# Shaping a minibinder against a UspA stress protein

The starting design is an 80-residue minibinder with three helices and a short C-terminal tail. It has no reliably predicted position on its target, a UspA stress protein from Alphaproteobacteria.

Target sequence: MYHRILVALSLEHGISERALETARALAAEGASIRAVHVIEPPNPAVRAYLDADLVAKARADAEARLRARVADAPGVEPVLLSGHSSRALTEYATDMGIDLIIVGSHRPGLSDYFLGTTAARVVRHAPCTVMVLR

Starting binder: LSEDEVEEIIEKLIKILRYLLKKLDKEDDDDDDDDDDDDDDEIEEIIKNIIKFLIKIIKKNPSVQPFFRELLRALFSDSY

Computed backbone of the complex, before any changes:
Amino acid sequence: MYHRILVALSLEHGISERALETARALAAEGASIRAVHVIEPPNPAVRAYLDADLVAKARADAEARLRARVADAPGVEPVLLSGHSSRALTEYATDMGIDLIIVGSHRPGLSDYFLGTTAARVVRHAPCTVMVLR
Amino acid sequence: LSEDEVEEIIEKLIKILRYLLKKLDKEDDDDDDDDDDDDDDEIEEIIKNIIKFLIKIIKKNPSVQPFFRELLRALFSDSY
Repeated sequence: MYHRILVALSLEHGISERALETARALAAEGASIRAVHVIEPPNPAVRAYLDADLVAKARADAEARLRARVADAPGVEPVLLSGHSSRALTEYATDMGIDLIIVGSHRPGLSDYFLGTTAARVVRHAPCTVMVLR
Repeated sequence: LSEDEVEEIIEKLIKILRYLLKKLDKEDDDDDDDDDDDDDDEIEEIIKNIIKFLIKIIKKNPSVQPFFRELLRALFSDSY
């Protein structure tokens, strides 16, 4: 059983329910579950057009979408991070004493499984157990 | 131009923008040679012009404000 669980969520792919159900199944009594999304730096080609106001609006939109994803999951805390996904996730896990990270592999429905670069880096660098959902 | 026509143009341009941004990301993934940087420069210039146009027309037309969120989502990548 795990006591401090981090669930890494994509806001555009639909595996959030499976990941949250898995976290709840592995949670010890009184465990904390955090649904985490990372906003990555945009493509360099678009950076010149992103002033502070646009960045704030993008962050507010992502936060609203994350909260909506966990609206029906009582006790799950939404957390929005910024930066490079694998580093942000592993640093947050260290700082918060996370004992389980749950990540998706990449995209559901691929004929061959595929481990995304971010998930592979989380597995290599995490301070704790990592579960990769397929 | 009617409001419906403006909305249709914005939707089409956002789809083109998503495609071009994905095309740039794929080239970074598999580049062993620097054989054709001129195509990347053209794609980036098209992207810049589309972004400039969309920001300008959405700011001038509050009725298309919902497309601003769609533009922002296209500009930021999604992984976790």

All structures and binding changes here are computed predictions, not laboratory measurements. Each step mutates the parent, meaning the best binder so far.

## Step 1: I51F/F76Y/S79N

The predicted effect is positive, and this variant becomes the parent. The binder now adopts a defined pose. F51 in helix 2 lies against target V46, Y49 and L50, while Y76 in helix 3 meets target I39, P42 and A58. In the tail, the N79 backbone hydrogen-bonds to target H106. The two rings plausibly anchor the binder on nonpolar surface, though no mutation can be credited alone.

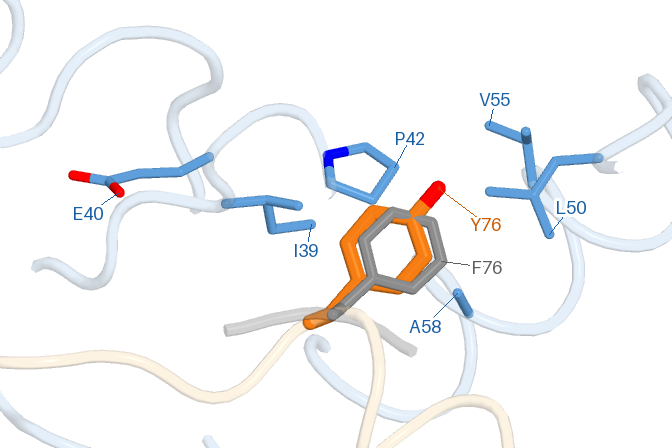
F76Y near target I39, P42 and A58, with the old side chain gray, the new one orange and target residues blue. These views use one predicted model apiece and draw its polar contacts as dashes; the text goes by what most predictions agree on, which may be fewer bonds.

## Step 2: I10A/L72F

This pair has a strongly negative predicted effect. In the parent, L72 in helix 3 rests on target K57 and A58, and I10 in helix 1 makes no lasting target contact. The variant has no dependable pose. Shortening I10 may weaken the binder's own helix packing, but the two mutations cannot be separated here.

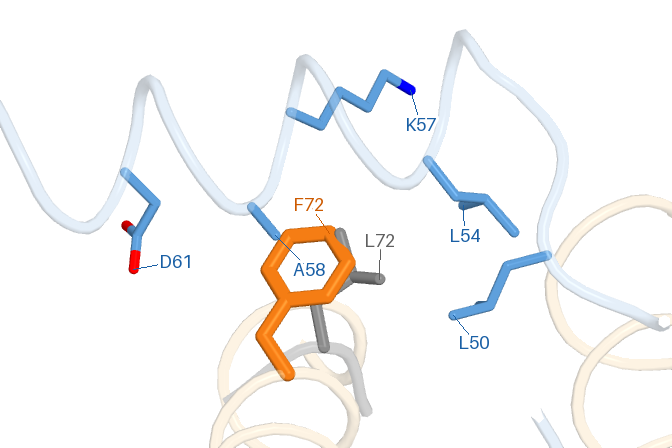
L72F beside target L54, K57 and A58.

## Step 3: D78L/N79K

The predicted effect is strongly negative. The parent's D78 hydrogen-bonds to target S10 and the L11 backbone, despite lying near the like-charged E12, and N79 reaches target H106. With both replaced, the pose becomes uncertain. Leucine cannot make aspartate's side-chain hydrogen bonds, which may contribute, as may the added charge at 79.

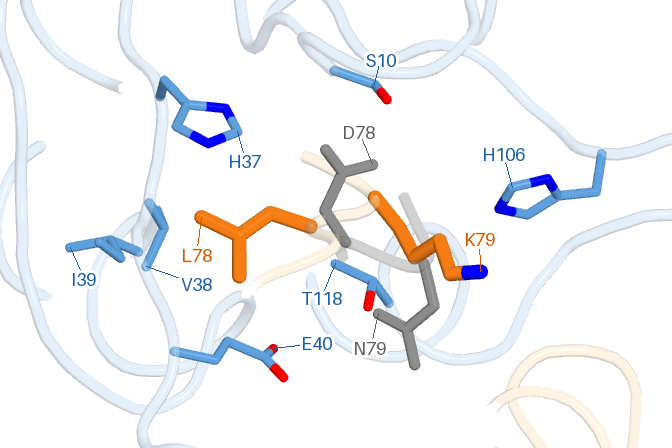
D78L/N79K with target S10, H37 and H106.

## Step 4: K52N/L75V

Here the predicted effect is positive, and both mutations carry forward. N52 lies against target Y49, as the lysine did. V75 keeps leucine's contact with target V46 but gives up L50, and binder I47 gains target A45. Smaller side chains may let the helices settle more closely around this target loop.

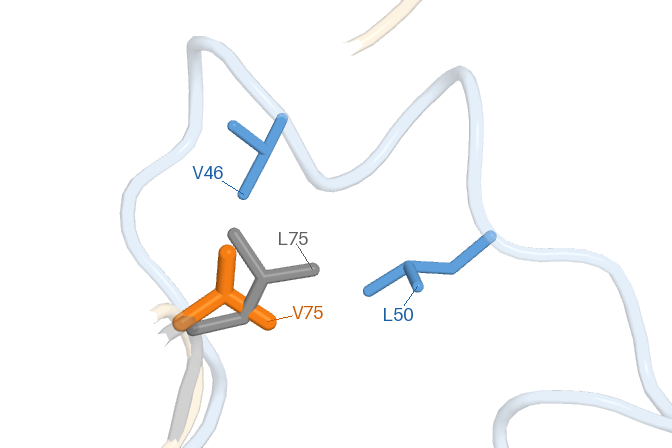
L75V next to target V46 and L50.

## Step 5: L21I/K48L/D78K

Together these have a strongly negative predicted effect. In the parent, L21 touches target N43, K48 lies along target A45 and Y49, and D78 bonds to target S10 and L11. The variant cannot be placed reliably. Lysine at 78 might seem to complement target E12, but it cannot accept hydrogen bonds as aspartate does. Either of the other mutations could also be responsible.

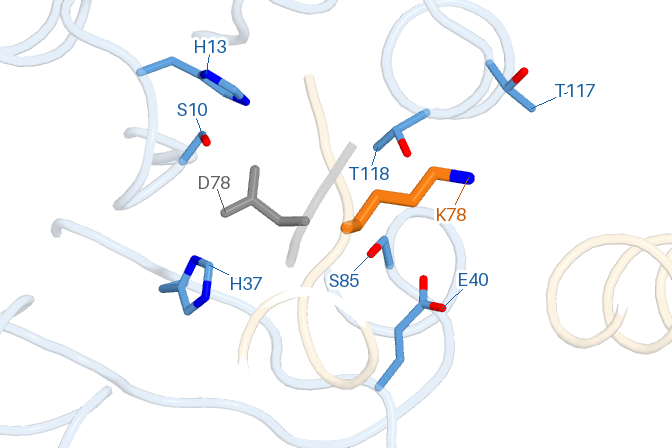
D78K near target S10, H13 and H37.

## Step 6: L24I/E27P/L72F

The predicted effect is neutral, so the parent stays. F72 keeps target K57 and A58 but loses L54, residue 24 only grazes the target, and residue 27 remains off the interface. Binder V75 gains a backbone hydrogen bond with target N43, while binder R73 loses its salt bridge to target D61, so the changes may cancel. F72 is tolerated here, which casts suspicion on I10A in step 2.

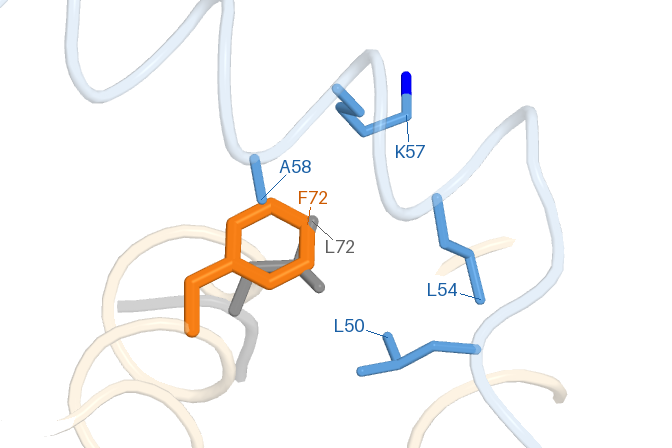
L72F among target L50, L54, K57 and A58.

## Step 7: F51M/D78Y

A positive predicted effect makes this the new parent. M51 holds target V46 and Y49 but no longer reaches L50. Y78 uses its backbone to bond with target S10 and L11, and lies against L11, E12, H37 and A62. Removing a negative charge beside target E12 while retaining hydrogen bonds may explain the gain, although methionine's share is unknown. Binder Y80 also finds new hydrogen bonds, including to the backbones of target V38 and G104.

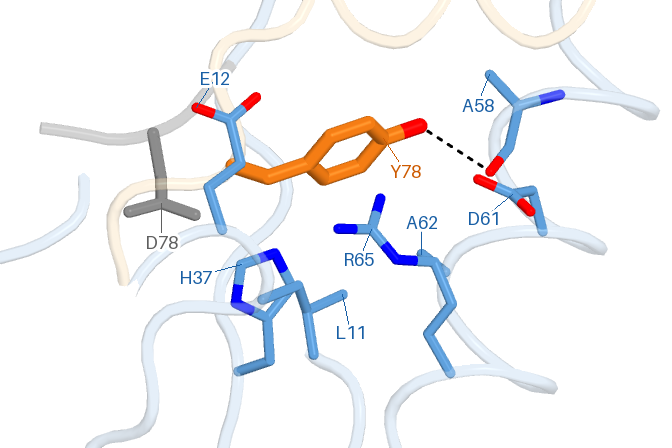
D78Y with target L11, E12, H37 and A62.

## Step 8: L72F/S77G/Y78P

The predicted effect is positive, and all three mutations are kept. The pose shifts: F72 sits on target K57 and A58 and leaves L54, which binder I55 picks up, while binder F68 gains target K57. G77 loses serine's faint contact with target E12, and P78 merely brushes that residue, giving up tyrosine's hydrogen bonds and packing. These local losses do not explain a gain. Glycine and proline may reshape the tail so that the helices sit better.

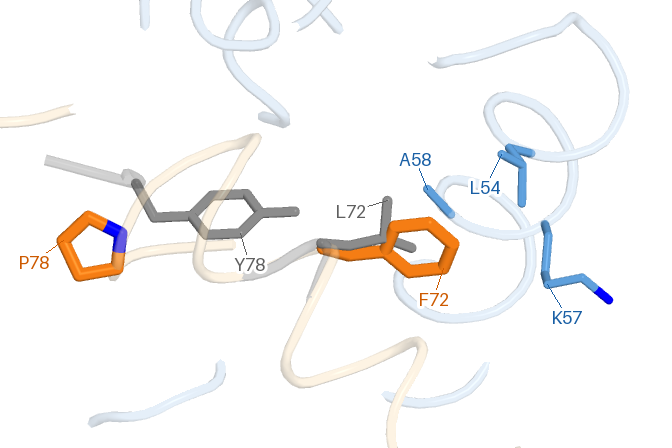
Y78P and L72F with target L54, K57 and A58, the old binder overlaid on the new pose.

## Step 9: I16L/A74V

These mutations are neutral in predicted effect and are not adopted. Neither position contacts the target consistently, before or after. Elsewhere, binder V75 gains target P42, while binder D25 loses its hydrogen bond to target N43. Modest nonpolar swaps appear tolerable at these two sites.

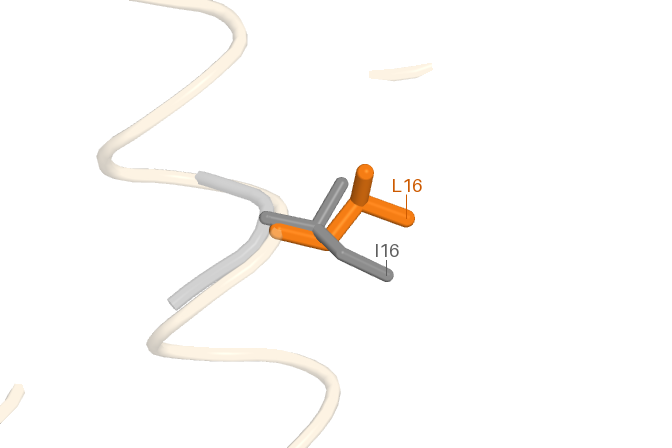
I16L, with no target residue near enough to be drawn.

## Step 10: L24R/F72W

The predicted effect is negative by a large margin. R24 makes fuller contact with target A45 than leucine did, and W72 trades target K57 for L54 while keeping A58. Around it, binder F68 loses target K57, and binder V75 and Y76 both lose target L50. The bulky indole may displace its neighbours, though the arginine could also carry a cost.

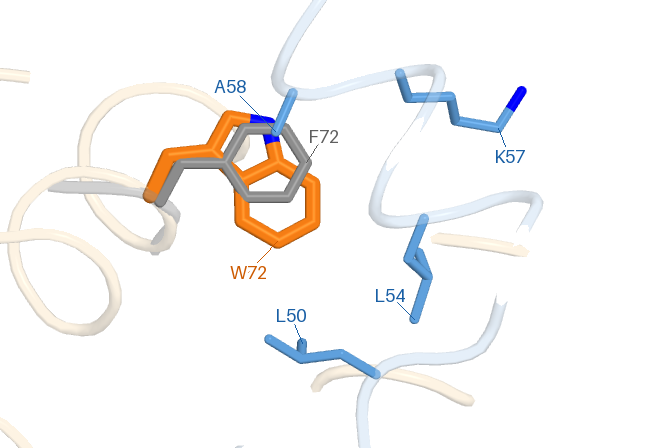
F72W among target L50, L54, K57 and A58.

## Step 11: L1M/M51F/F68Y

The prediction is essentially unchanged, and the parent stands. F51 adds target L50 and L54 to methionine's contacts, but Y68 keeps only K57, losing L54. Residue 1 stays off the interface. Binder L21, I55 and V75 also lose some packing, so the ring at 51 may simply take over surface that its neighbours covered.

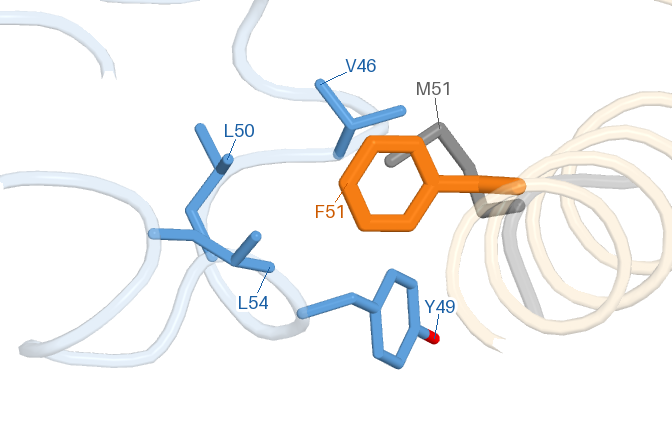
M51F beside target V46, Y49, L50 and L54.

## Step 12: F72Y/Y76M

A strongly negative predicted effect follows. The parent's Y76 spans target I39, P42, L50 and A58, whereas M76 reaches only P42. Y72 gains a hydrogen bond to the backbone of target L54 but loses K57. Losing the broad ring at 76 seems the likelier cause, though it is not tested alone.

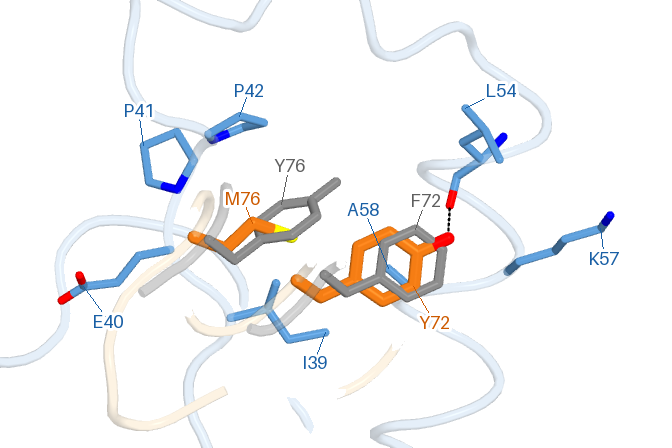
Y76M and F72Y with target I39, P42, L54, K57 and A58.

## Step 13: F68V/F72W

For this pair the predicted effect is negative. Valine at 68 loses phenylalanine's contacts with target L54 and K57. W72 covers target L50, L54 and A58, while binder V75 and Y76 lose L50, just as in step 10. That recurrence suggests tryptophan crowds this patch.

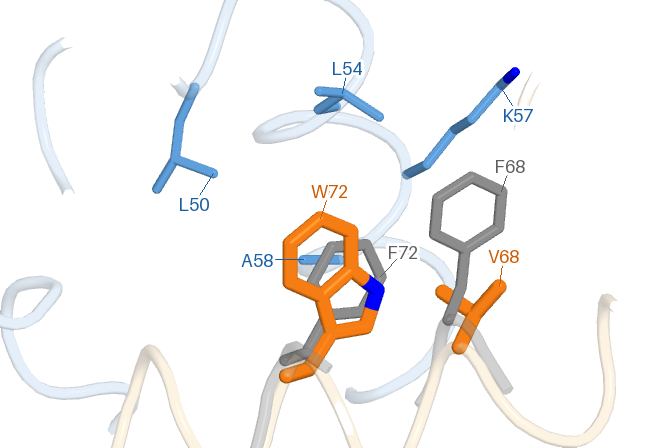
F72W and F68V near target L50, L54, K57 and A58.

## Step 14: L21E/N79A

The predicted effect is strongly negative. The parent's L21 rests on target N43 and V46, whereas N79 only skims target S10 and H37. No trustworthy pose remains after mutation. Placing a carboxylate against the nonpolar V46 is a plausible cause, though N79 may matter for the shape of the tail.

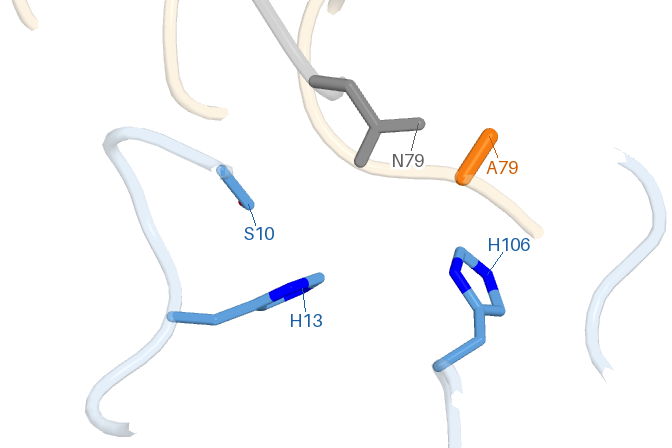
N79A near target S10, H13 and H106, the variant overlaid on the parent's pose.

## Step 15: I50T/M51F/F68Y

With a neutral predicted effect, these mutations are left behind. Binder residue 50 has no stable target contact in either form. As in step 11, F51 extends to target L50 and L54, Y68 loses L54, and neighbouring side chains give up packing. Broader contact at one position need not improve the whole interface.

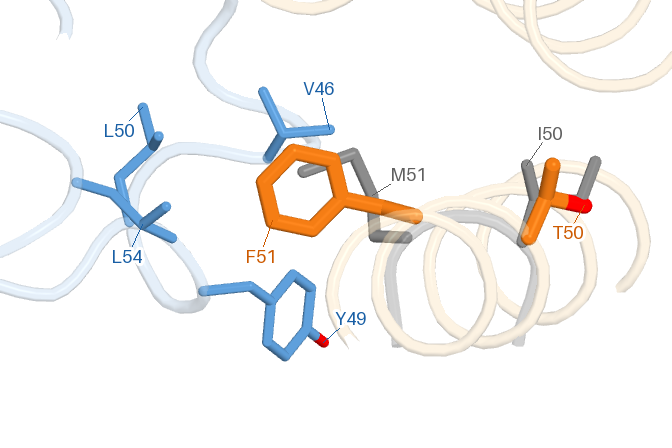
M51F and I50T with target V46, Y49, L50 and L54.

## Step 16: K48R/I55V

The predicted effect is negative. R48 lies on target Y49 as lysine did, but V55 loses Y49 and keeps only L54. Isoleucine's extra carbon may be needed to bridge the two, although a cost from arginine is not excluded.

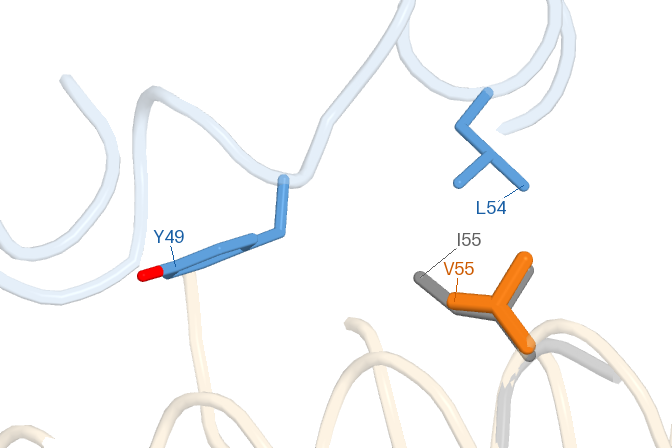
I55V beside target Y49 and L54.

## The resulting design

The best design is the one from step 8, predicted to bind far better than the start and with a confidently modelled interface. Its net mutations are I51M/K52N/L72F/L75V/F76Y/S77G/D78P/S79N.

Final binder: LSEDEVEEIIEKLIKILRYLLKKLDKEDDDDDDDDDDDDDDEIEEIIKNIMNFLIKIIKKNPSVQPFFRELFRAVYGPNY

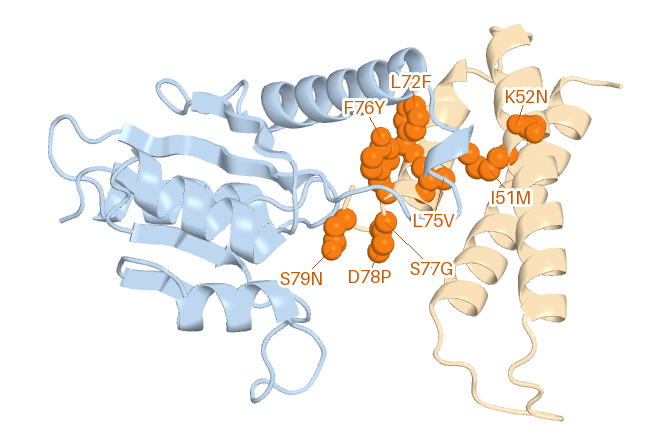
The final complex, with the target pale blue, the binder pale orange and side chains that differ from the start as orange spheres.

## What this target wants from a binder

The predictions favor closely fitted nonpolar coverage of the target from I39 to A58. On binder helix 3, that means phenylalanines at 68 and 72 against target L54, K57 and A58, a compact valine at 75 against V46 and L50, and tyrosine at 76 reaching I39 and P42. On helix 2, methionine or phenylalanine at 51, with K48 and I55, surrounds target Y49. Helix 1 supplies the nonpolar L21 beside target V46.

Polar contacts border this patch. Binder D25 and the V75 backbone hydrogen-bond to target N43, binder R69 and R73 form salt bridges with target D61 and E12 respectively, and binder Y80 bonds to target H37, A58, D61 and R65. The roles of D25, R69, R73 and Y80 are untested by mutation. The favored tail carries glycine at 77 and proline at 78.

The predictions disfavor variants with tryptophan at 72, methionine at 76, valine at 55 or 68, glutamate at 21, alanine at 10, or leucine or lysine at 78. Each comes with other mutations, so these are inferred warnings rather than isolated effects.